# Designing a Helical Minibinder against a Marinobacter PepSY Domain-Containing Protein

The target is a PepSY domain-containing protein from Marinobacter, and the sequence used may be a single domain of it. Every structure and every outcome described here is computed, not measured.

Target sequence: MKTLTALGLIAGITAAPLAMADARLDDAKRAVALGTDYGMVEFRSIEFDDDHQDDVEIEGWLDDQWYVELEFDDNGNIERENRSRYDRERFGLSADAVLDYLDAAGREGMVWFDEFEISSRGNITVEGDDDRDQELEIDFRSDSLEPVRVERDD

Starting design, a minibinder of 69 residues: MTPEERAALAAEFNAMRDRIPPDEFLEILMNVHELGFTRPQRKLFKLLLKPRYKKAQAEEEARRRGGLQ

The two are predicted to dock like this:
């Protein structure tokens, strides 16, 4: 269960140092912005709760076939950066498309966002929790914002 | 899952991971949802595989920097 302690007094525009997610969908959107600011054009994966420290981990492609893995600290600074050549067809989503799927997950009841992923077959999964702290997994195909499956942990 | 079930599964996943060539870790991680795991199993598998992938990448980067000097 994620805490709701708000730290909305931070004057920074994007990388507010939060001990936990207090603007749940906004926190997920901030992670996309971090990747875009770095230069990522196609997103494959975003993980918000990559340990007890709320580090953001983003994976995707630059405009030139470099596959990039980024890990950001609470202040938006890069803690780890790895670039590798990806010799196969890229299959990530644009920032705008990722945001649309995050919004779609929110419409299905997701309040806390844990993970976004797309597979090389275009299967999209958004994982998190609803407002009753039930685990929620929502699957999409990359050509539609209509969920193909919504699973709740009873 | 019980702690005992989780430990047994972790041992099985570690054995499986140790047979995977390190240059295949990324492809497996990119397609983890295709492996037929339940959600808890998938999260455990990723938890065990990601550190080995990150270590392999760091070692490859160190070799590239050292070899280019």

The starting design sits on the target through two of its helices. In helix 2, binder Met30 lies among target Arg44, Trp61, Tyr67, Tyr86 and Phe91, a largely aromatic patch, and binder Leu26 rests against target Tyr67. Further along the helix, binder Asn31, His33 and Glu34 form hydrogen bonds around target Glu117, Ser119, Ser120 and Asn123, while binder Glu27 pairs with target Arg88. Helix 3 is mostly basic where it faces the target. Its Arg39, Arg42, Lys43, Lys46, Lys50 and Lys54 form salt bridges with target acids, among them Glu47, Glu57, Glu115, Glu117 and Glu127. Binder Tyr53 and Gln57 add hydrogen bonds to target Glu69 and Asn82. Helix 1 makes no listed contact. This design is the first incumbent, the design against which each variant is compared.

## 1. Lys55Ala

Benchmarked against the incumbent, the Lys55Ala variant is predicted to rank about equally for binding, and the incumbent stays. Lys55 is in helix 3 but has no steady contact with the target, and neither does the alanine. The modelled pose shifts somewhat, and binder Glu34 now also touches target Ser119. The near-tie probably reflects a side chain that does little at the interface, so removing its charge costs little.

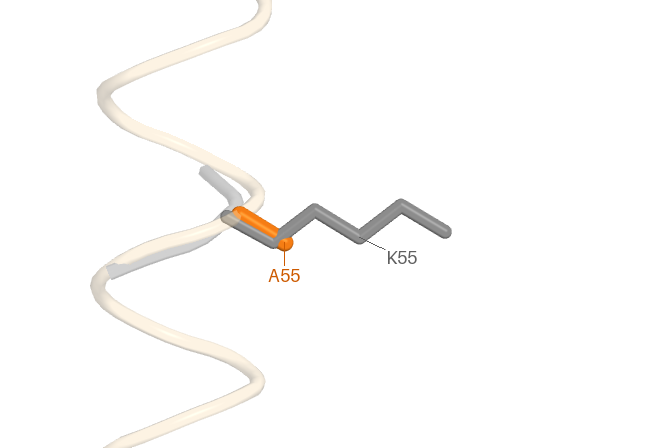
Close-up of Lys55Ala, with the old side chain in gray and the new one in orange; any target residues would be blue, but none is close enough to be drawn. In every panel, a dashed line is a polar contact in that particular model; the text follows the consensus of the predictions, so the two can differ.

## 2. Tyr53Gln

For the Tyr53Gln variant, we expect binding to be weaker than the incumbent's, so the mutation is not carried forward. In helix 3, Tyr53 hydrogen-bonds to target Glu69 and lies against it. With glutamine the model gives no reliable placement, so no replacement contact can be read. Glutamine can still hydrogen-bond but lacks the aromatic ring, and losing that surface may account for the drop.

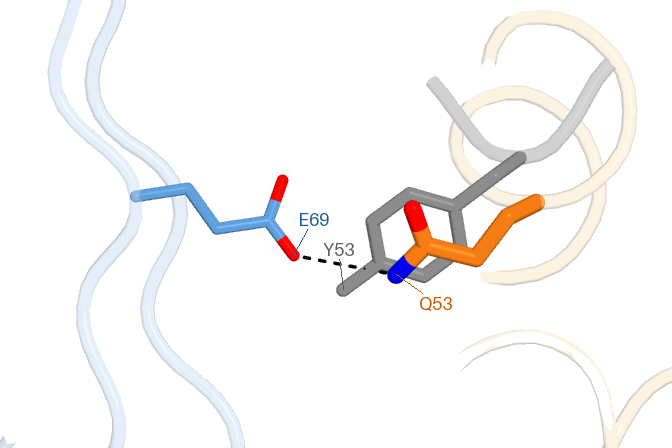
Close-up of Tyr53Gln beside target Glu69.

## 3. Leu26Met + Arg42Ser

The binder bearing Leu26Met + Arg42Ser is predicted to stick to the target much worse than the incumbent, which remains in place. Leu26 in helix 2 covers part of target Tyr67, while Arg42 in helix 3 forms salt bridges with target Glu127 and Glu137. The variant has no dependable modelled pose. Serine carries no charge and cannot replace those salt bridges, which is a likely contributor, but the pair does not show how much each mutation costs.

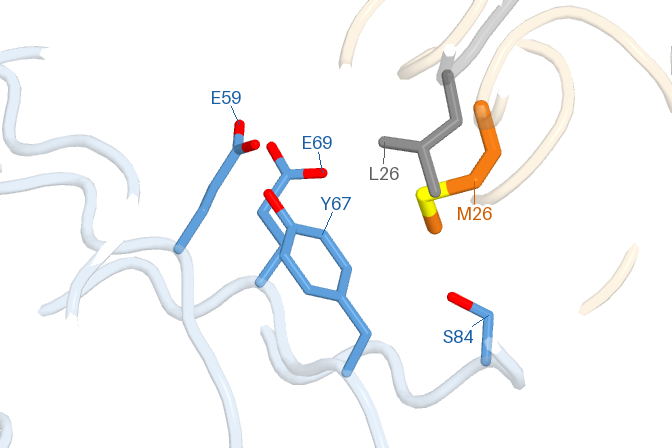
Close-up of Leu26Met with target Glu59, Tyr67, Glu69 and Ser84.

## 4. Val32Lys + Gln57His

Benchmarked against the incumbent, the Val32Lys + Gln57His variant is predicted to rank far lower for binding, and neither mutation is kept. Val32, in helix 2, makes only a marginal contact with target Glu117. Gln57, in helix 3, hydrogen-bonds to target Asn82 and rests against it. Neither new side chain can be placed with confidence. A lysine near a glutamate looks favorable on charge alone, so the contacts do not explain the size of the loss, nor which mutation drives it.

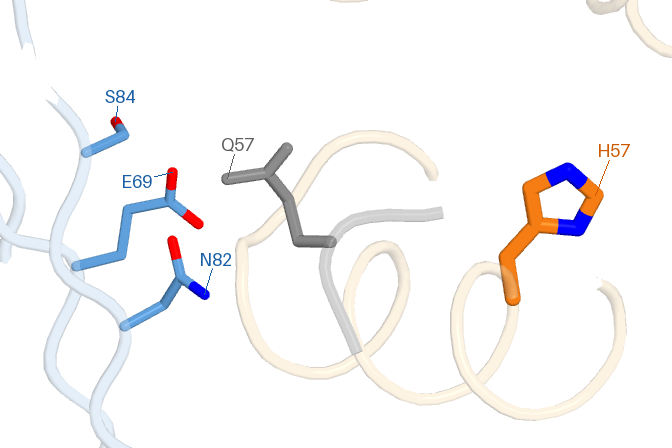
Close-up of Gln57His, laid onto the earlier design's pose, with target Glu69, Asn82 and Ser84.

## 5. Arg39His

For the Arg39His variant, we expect binding to be much weaker than the incumbent's, and the arginine is retained. Arg39, near the start of helix 3, forms salt bridges with target Glu127 and Glu135 and also lies against both. The histidine variant yields no trustworthy pose. Histidine is shorter and often uncharged near neutral pH, so it is probably a poor substitute between two acids. Here the mutation stands alone, so the predicted loss belongs to this position.

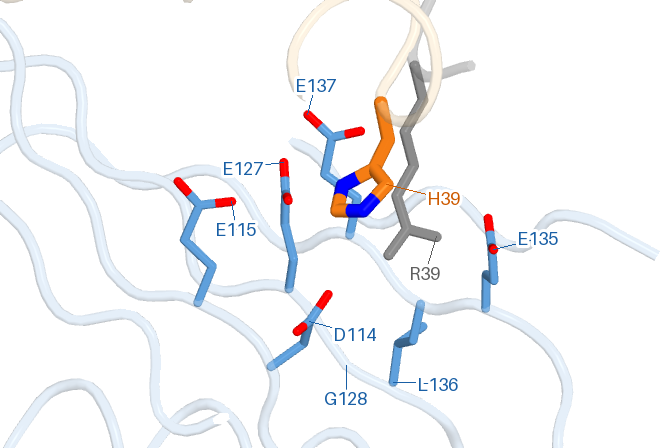
Close-up of Arg39His with target Asp114, Glu115, Glu127, Gly128, Glu135, Leu136 and Glu137.

## 6. Asp23Glu + Glu27Pro

The binder bearing Asp23Glu + Glu27Pro is predicted to stick to the target better than the incumbent. Both mutations are carried forward, and this variant becomes the new incumbent. Both sites are in helix 2. Residue 23 has no steady target contact before or after. Glu27 gives up its salt bridge with target Arg88, but Pro27 rests against the same arginine and the neighboring binder Glu24 now pairs with it.

The pose also shifts. The backbone of binder Met30 gains a hydrogen bond to target Arg44, while binder Glu34 loses its salt bridge with target Arg121 and binder Lys43 loses those with target Glu115 and Glu127. The charge pairing at Arg88 is thus handed over rather than lost, which may help, though the two mutations are not separated.

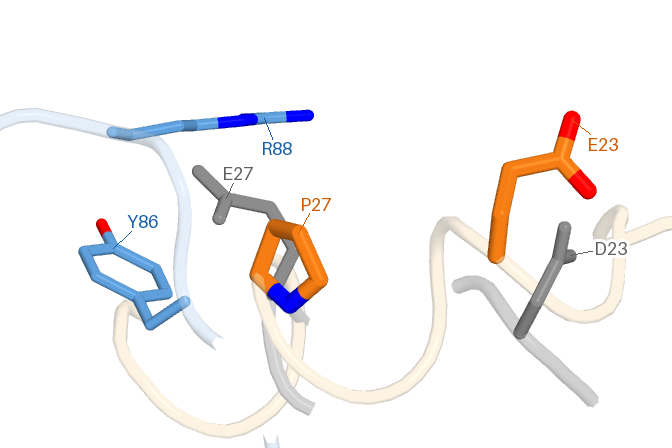
Close-up of Glu27Pro and Asp23Glu with target Tyr86 and Arg88.

## 7. Pro27Asp + His33Thr

Benchmarked against the incumbent, the Pro27Asp + His33Thr variant is predicted to rank far lower for binding, and the incumbent is unchanged. Pro27 touches target Arg88. His33, on the same helix, hydrogen-bonds to target Glu117 and Glu127 and lies against Glu117 and Thr125. No new contacts can be read with confidence. Threonine is smaller than histidine and may not span the same contacts, whereas an aspartate near Arg88 is not an obvious clash of charge. The separate effects remain unknown.

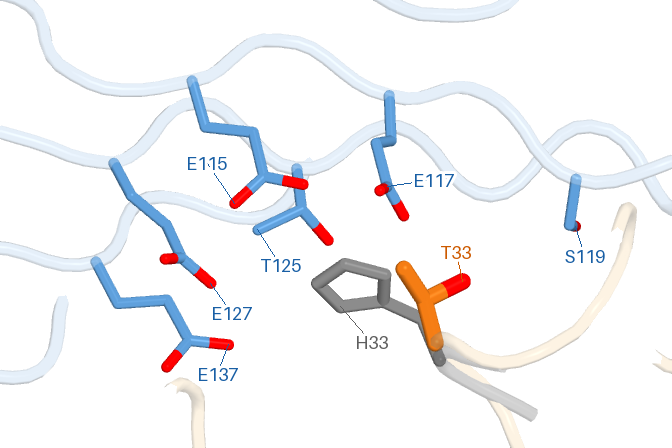
Close-up of His33Thr with target Glu115, Glu117, Ser119, Thr125, Glu127 and Glu137.

## 8. Glu34Leu + Arg39Gln

For the Glu34Leu + Arg39Gln variant, we expect binding to be much weaker than the incumbent's, and both original residues stay. Glu34 hydrogen-bonds to target Ser119 and Asn123. In the current incumbent, Arg39 forms salt bridges with target Asp114, Glu127 and Glu135. The model finds no settled pose for the variant. Leucine cannot form side-chain hydrogen bonds, and glutamine has no charge to offer the acids, so both changes plausibly hurt, in unknown proportion.

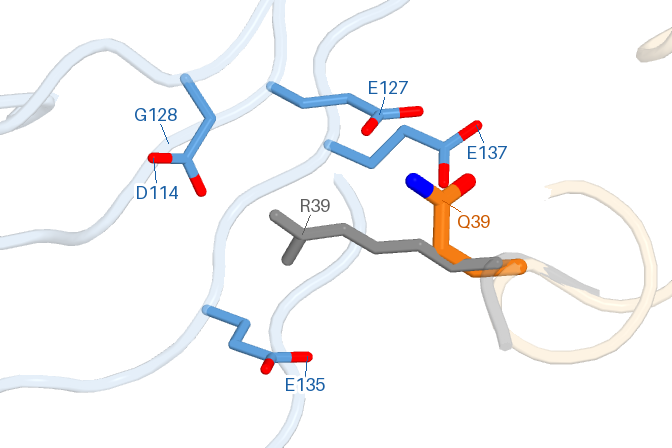
Close-up of Arg39Gln, laid onto the earlier design's pose, with target Asp114, Glu127, Gly128, Glu135 and Glu137.

## 9. Arg39Trp + Lys46Arg

The binder bearing Arg39Trp + Lys46Arg is predicted to stick to the target much worse than the incumbent, which is kept. Arg39 has the three acidic partners just described, and Lys46, farther along helix 3, pairs with target Glu47, Glu115 and Glu117. The new arrangement is not resolved with confidence. Lys46Arg preserves the positive charge, while tryptophan removes it from position 39, so the latter is the more likely source of trouble. Without the single mutations, that remains an inference.

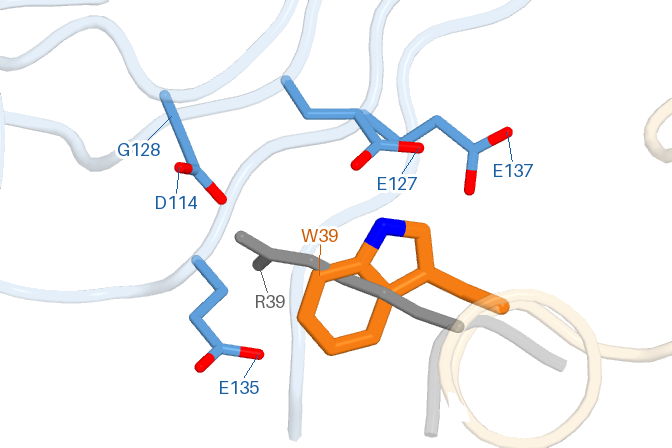
Close-up of Arg39Trp with target Asp114, Glu127, Gly128, Glu135 and Glu137.

## 10. Pro27Phe + Tyr53Phe

Benchmarked against the incumbent, the Pro27Phe + Tyr53Phe variant is predicted to rank far lower for binding, and neither mutation is adopted. Phe27 still lies against target Arg88 and adds contact with target Ser120. At position 53, the tyrosine's hydrogen bond to target Glu69 disappears, and phenylalanine makes no steady contact. Phenylalanine lacks the hydroxyl group, which likely explains the lost hydrogen bond. Whether that accounts for the whole decline is unclear.

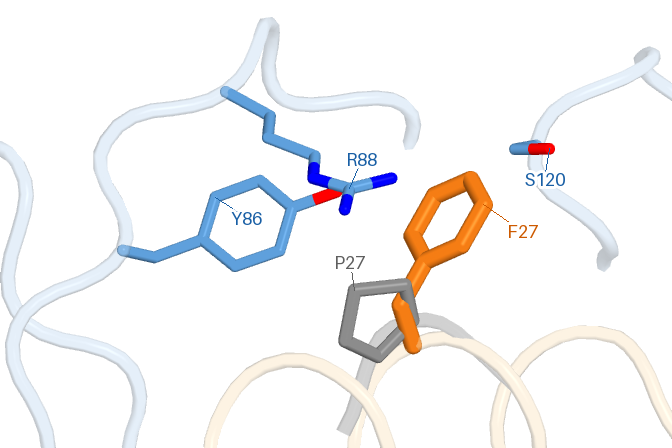
Close-up of Pro27Phe with target Tyr86, Arg88 and Ser120.

## 11. Met30Asp + His33Lys

For the Met30Asp + His33Lys variant, we expect binding to be much weaker than the incumbent's, so helix 2 stays as it is. Met30 nestles among target Arg44, Trp61, Tyr67, Tyr86 and Phe91, and His33 contacts target Glu117, Glu127 and Thr125. The variant's pose is too uncertain to interpret. Aspartate is small and charged, a probable mismatch for a mainly aromatic patch, but its effect is not isolated from that of His33Lys.

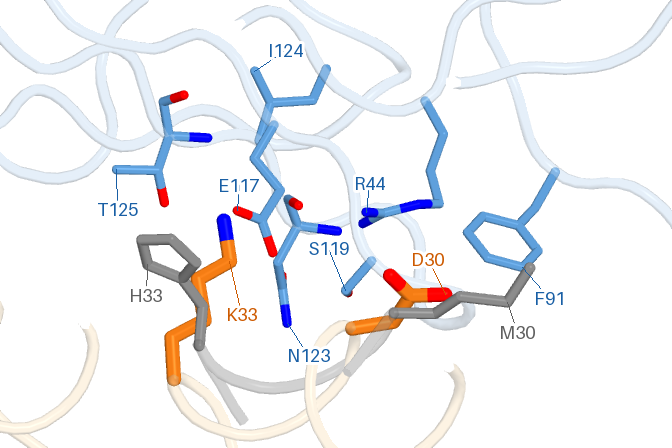
Close-up of Met30Asp and His33Lys, laid onto the earlier design's pose, with target Arg44, Phe91, Glu117, Ser119, Asn123, Ile124 and Thr125.

## 12. Leu26Met

The binder bearing Leu26Met is predicted to stick to the target worse than the incumbent, and leucine is retained. Leu26 rests against target Tyr67. Methionine keeps that contact and also reaches target Tyr86, so on paper the interface gains something. Both side chains are nonpolar and similar in size, and the listed contacts do not explain the lower ranking.

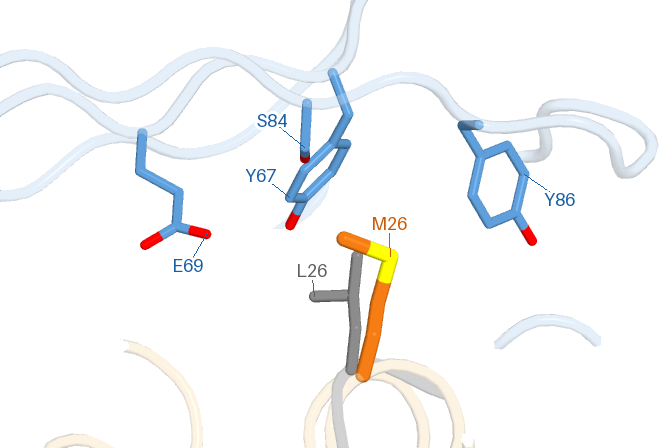
Close-up of Leu26Met with target Tyr67, Glu69, Ser84 and Tyr86.

## 13. Met30Asp + Val32Arg

Benchmarked against the incumbent, the Met30Asp + Val32Arg variant is predicted to rank far lower for binding, and it is set aside. Met30 occupies the aromatic patch, whereas Val32 only grazes target Glu117. No reliable pose emerges. Replacing a nonpolar side chain with aspartate beside Trp61, Tyr67, Tyr86 and Phe91 is again a plausible cause, although Val32Arg could contribute as well.

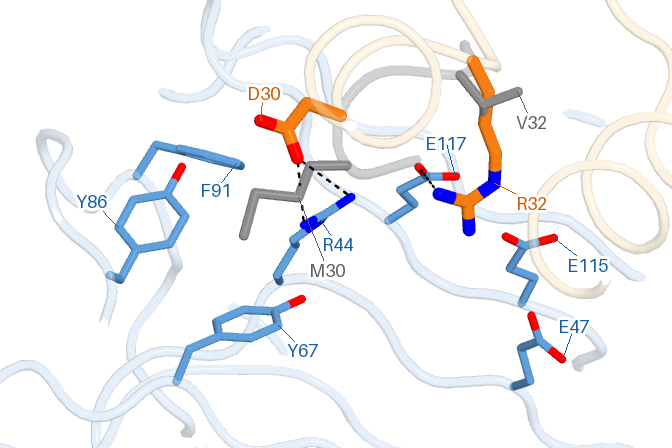
Close-up of Met30Asp and Val32Arg with target Arg44, Glu47, Tyr67, Tyr86, Phe91, Glu115 and Glu117.

## 14. Glu34Asp

For the Glu34Asp variant, we expect binding to be roughly on par with the incumbent's, and the glutamate stays. Glu34 hydrogen-bonds to target Ser119 and Asn123 and touches Ser119. Aspartate keeps both hydrogen bonds and touches target Arg121 instead. The two residues share the same acidic group and differ by only one carbon in length, which fits the small predicted effect.

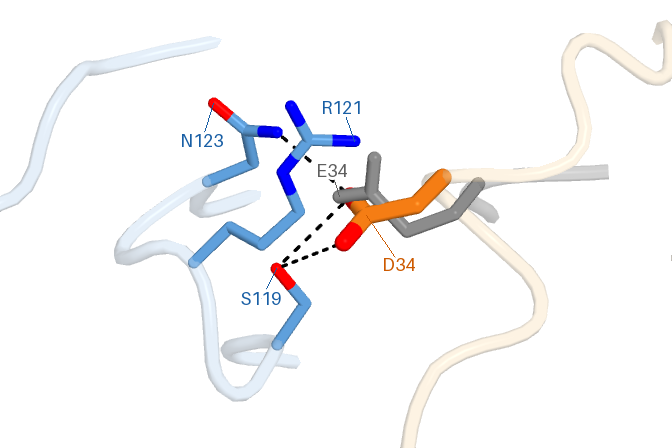
Close-up of Glu34Asp with target Ser119, Arg121 and Asn123.

## 15. Arg42His

The binder bearing Arg42His is predicted to stick to the target much worse than the incumbent, and the arginine remains. Arg42 forms salt bridges with target Glu127 and Glu137. The histidine variant has no confidently modelled placement. A shorter side chain with a weaker hold on positive charge probably serves these two glutamates poorly. As a single mutation, this ties the predicted loss to position 42.

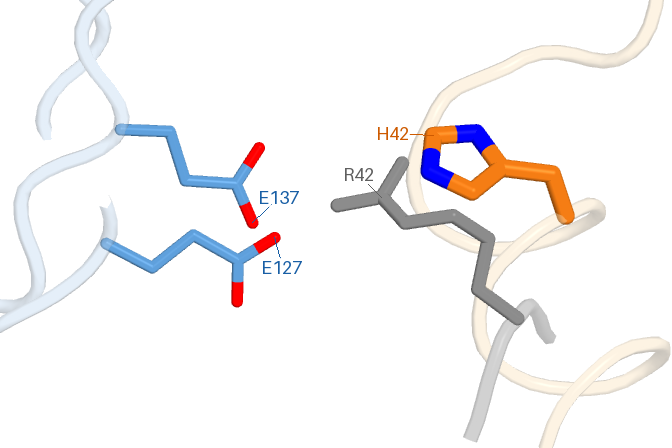
Close-up of Arg42His with target Glu127 and Glu137.

## 16. Leu29Ala + Lys46His

Benchmarked against the incumbent, the Leu29Ala + Lys46His variant is predicted to rank far lower for binding, and neither mutation is carried forward. Leu29, in helix 2, has only slight contact with target Arg44 and Glu117, while Lys46 forms salt bridges with target Glu47, Glu115 and Glu117. The modelled contacts of the variant are not dependable. Weakening the positive charge amid three acids is a reasonable suspect, but Leu29Ala also removes nonpolar bulk, and the two effects are not separated.

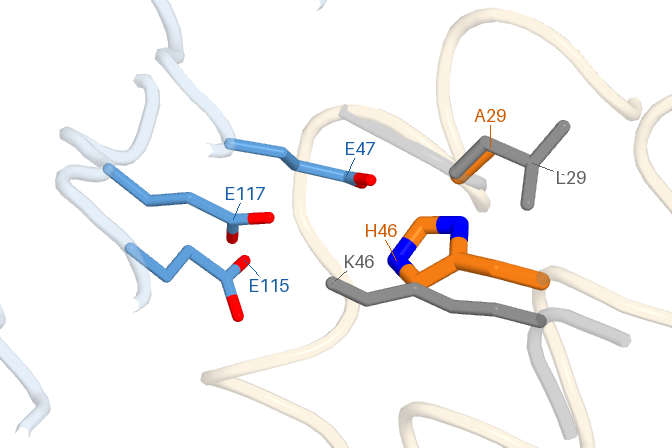
Close-up of Lys46His and Leu29Ala with target Glu47, Glu115 and Glu117.

## 17. Asn14Gln + Lys54Arg

For the Asn14Gln + Lys54Arg variant, we expect binding to be stronger than the incumbent's. Both mutations are carried forward in a new incumbent. Residue 14, in helix 1, has no steady target contact in either form. Lys54, in helix 3, has none in the previous incumbent, but Arg54 forms a salt bridge with target Glu69, despite sitting near the like-charged target Arg80. Nearby, binder Lys50 gains a salt bridge with target Glu59, and binder Gln57 comes to rest against target Ser84. Arginine's longer reach may help it find the acid, though the gain belongs to the pair.

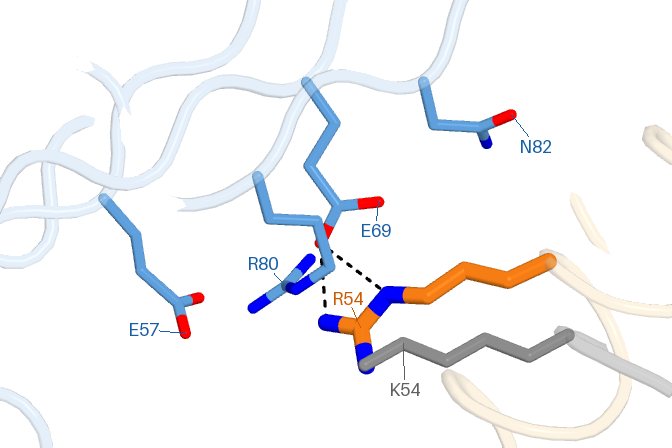
Close-up of Lys54Arg with target Glu57, Glu69, Arg80 and Asn82.

## 18. Tyr53Gln

The binder bearing Tyr53Gln is predicted to stick to the target better than the incumbent, so the mutation is accepted and the incumbent changes. The same mutation is predicted to weaken the starting design, but the surroundings now differ. In this background Tyr53 hydrogen-bonds to target Ser84 rather than Glu69, and Gln53 keeps that bond.

Elsewhere, binder Leu26 reaches target Tyr86, binder Arg42 exchanges target Glu137 for Glu115, and binder Lys50 exchanges target Glu47 for Glu69. A polar side chain of this size seems sufficient for Ser84, but the contacts do not fully explain why the outcome reverses.

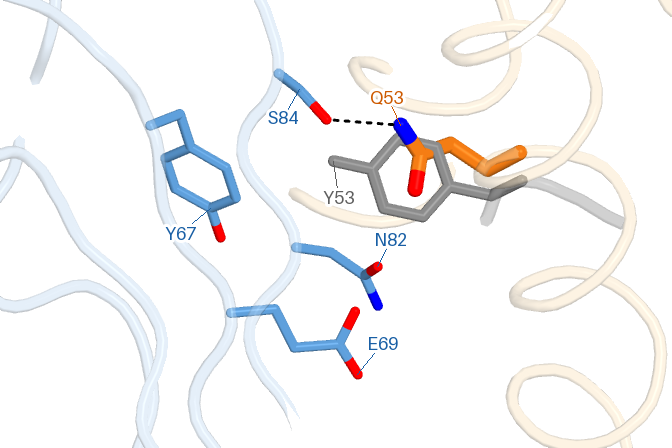
Close-up of Tyr53Gln with target Tyr67, Glu69, Asn82 and Ser84.

## 19. Arg17Met

Benchmarked against the incumbent, the Arg17Met variant is predicted to rank about equally for binding, and the incumbent stays. Arg17 lies in helix 1 and has no steady target contact, and the same is true of methionine. Swapping a charged side chain for a nonpolar one probably matters little to binding where the target is out of reach.

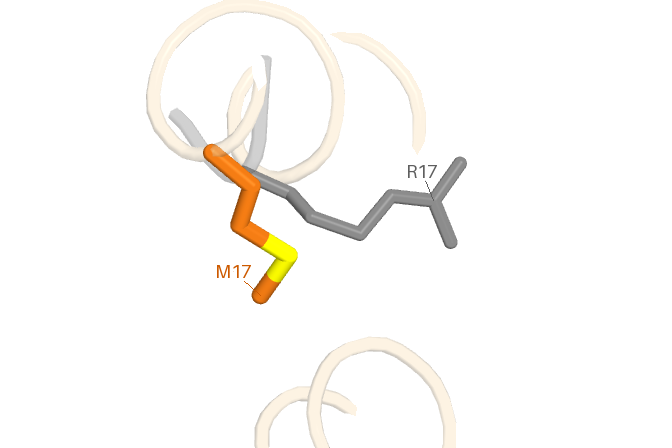
Close-up of Arg17Met, with no target residue close enough to be drawn.

## The final design and what the target wants

The best design overall is the variant that carries Asn14Gln, Asp23Glu, Glu27Pro, Tyr53Gln and Lys54Arg. It is predicted to bind far better than the starting design, and its modelled interface is confident.

Final design: MTPEERAALAAEFQAMRDRIPPEEFLPILMNVHELGFTRPQRKLFKLLLKPRQRKAQAEEEARRRGGLQ

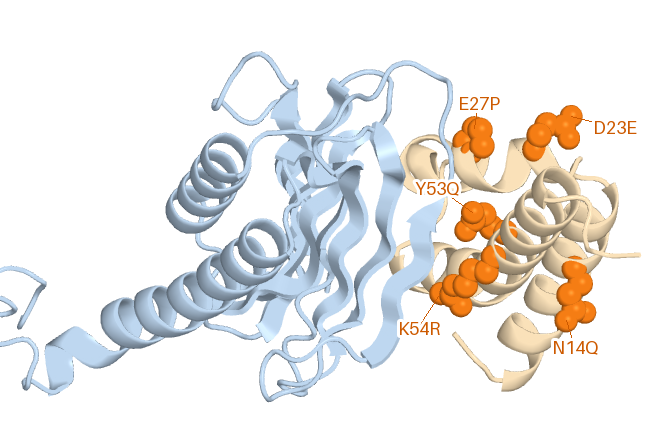
The whole final complex, with the target in pale blue, the binder in pale orange and the side chains that differ from the start as orange spheres.

For this target, the predictions favor a two-sided interface. Helix 2 should present nonpolar side chains to the aromatic patch: methionine at position 30, facing target Trp61, Tyr67, Tyr86 and Phe91, and leucine at position 26. Aspartate at position 30 is best avoided, although it is tested only alongside other mutations. Position 34 wants an acidic side chain for target Ser119 and Asn123, and glutamate and aspartate perform about equally. Proline at position 27, with Glu24 pairing with target Arg88, belongs to a favorable combination.

Helix 3 should remain basic where it faces the target's acids. The clearest evidence is at positions 39 and 42, where histidine alone is predicted to cost a great deal; arginine suits both. Lysine at 46 and arginine at 54 fit the same pattern, with less certainty because their mutations are always paired with others. Position 53 depends on its surroundings: glutamine is unfavorable in the starting design but favorable once the neighboring contacts have changed. Finally, positions 17 and 55, which do not touch the target, offer little predicted gain or loss from the mutations tried, so design effort is better spent on the two contacting helices.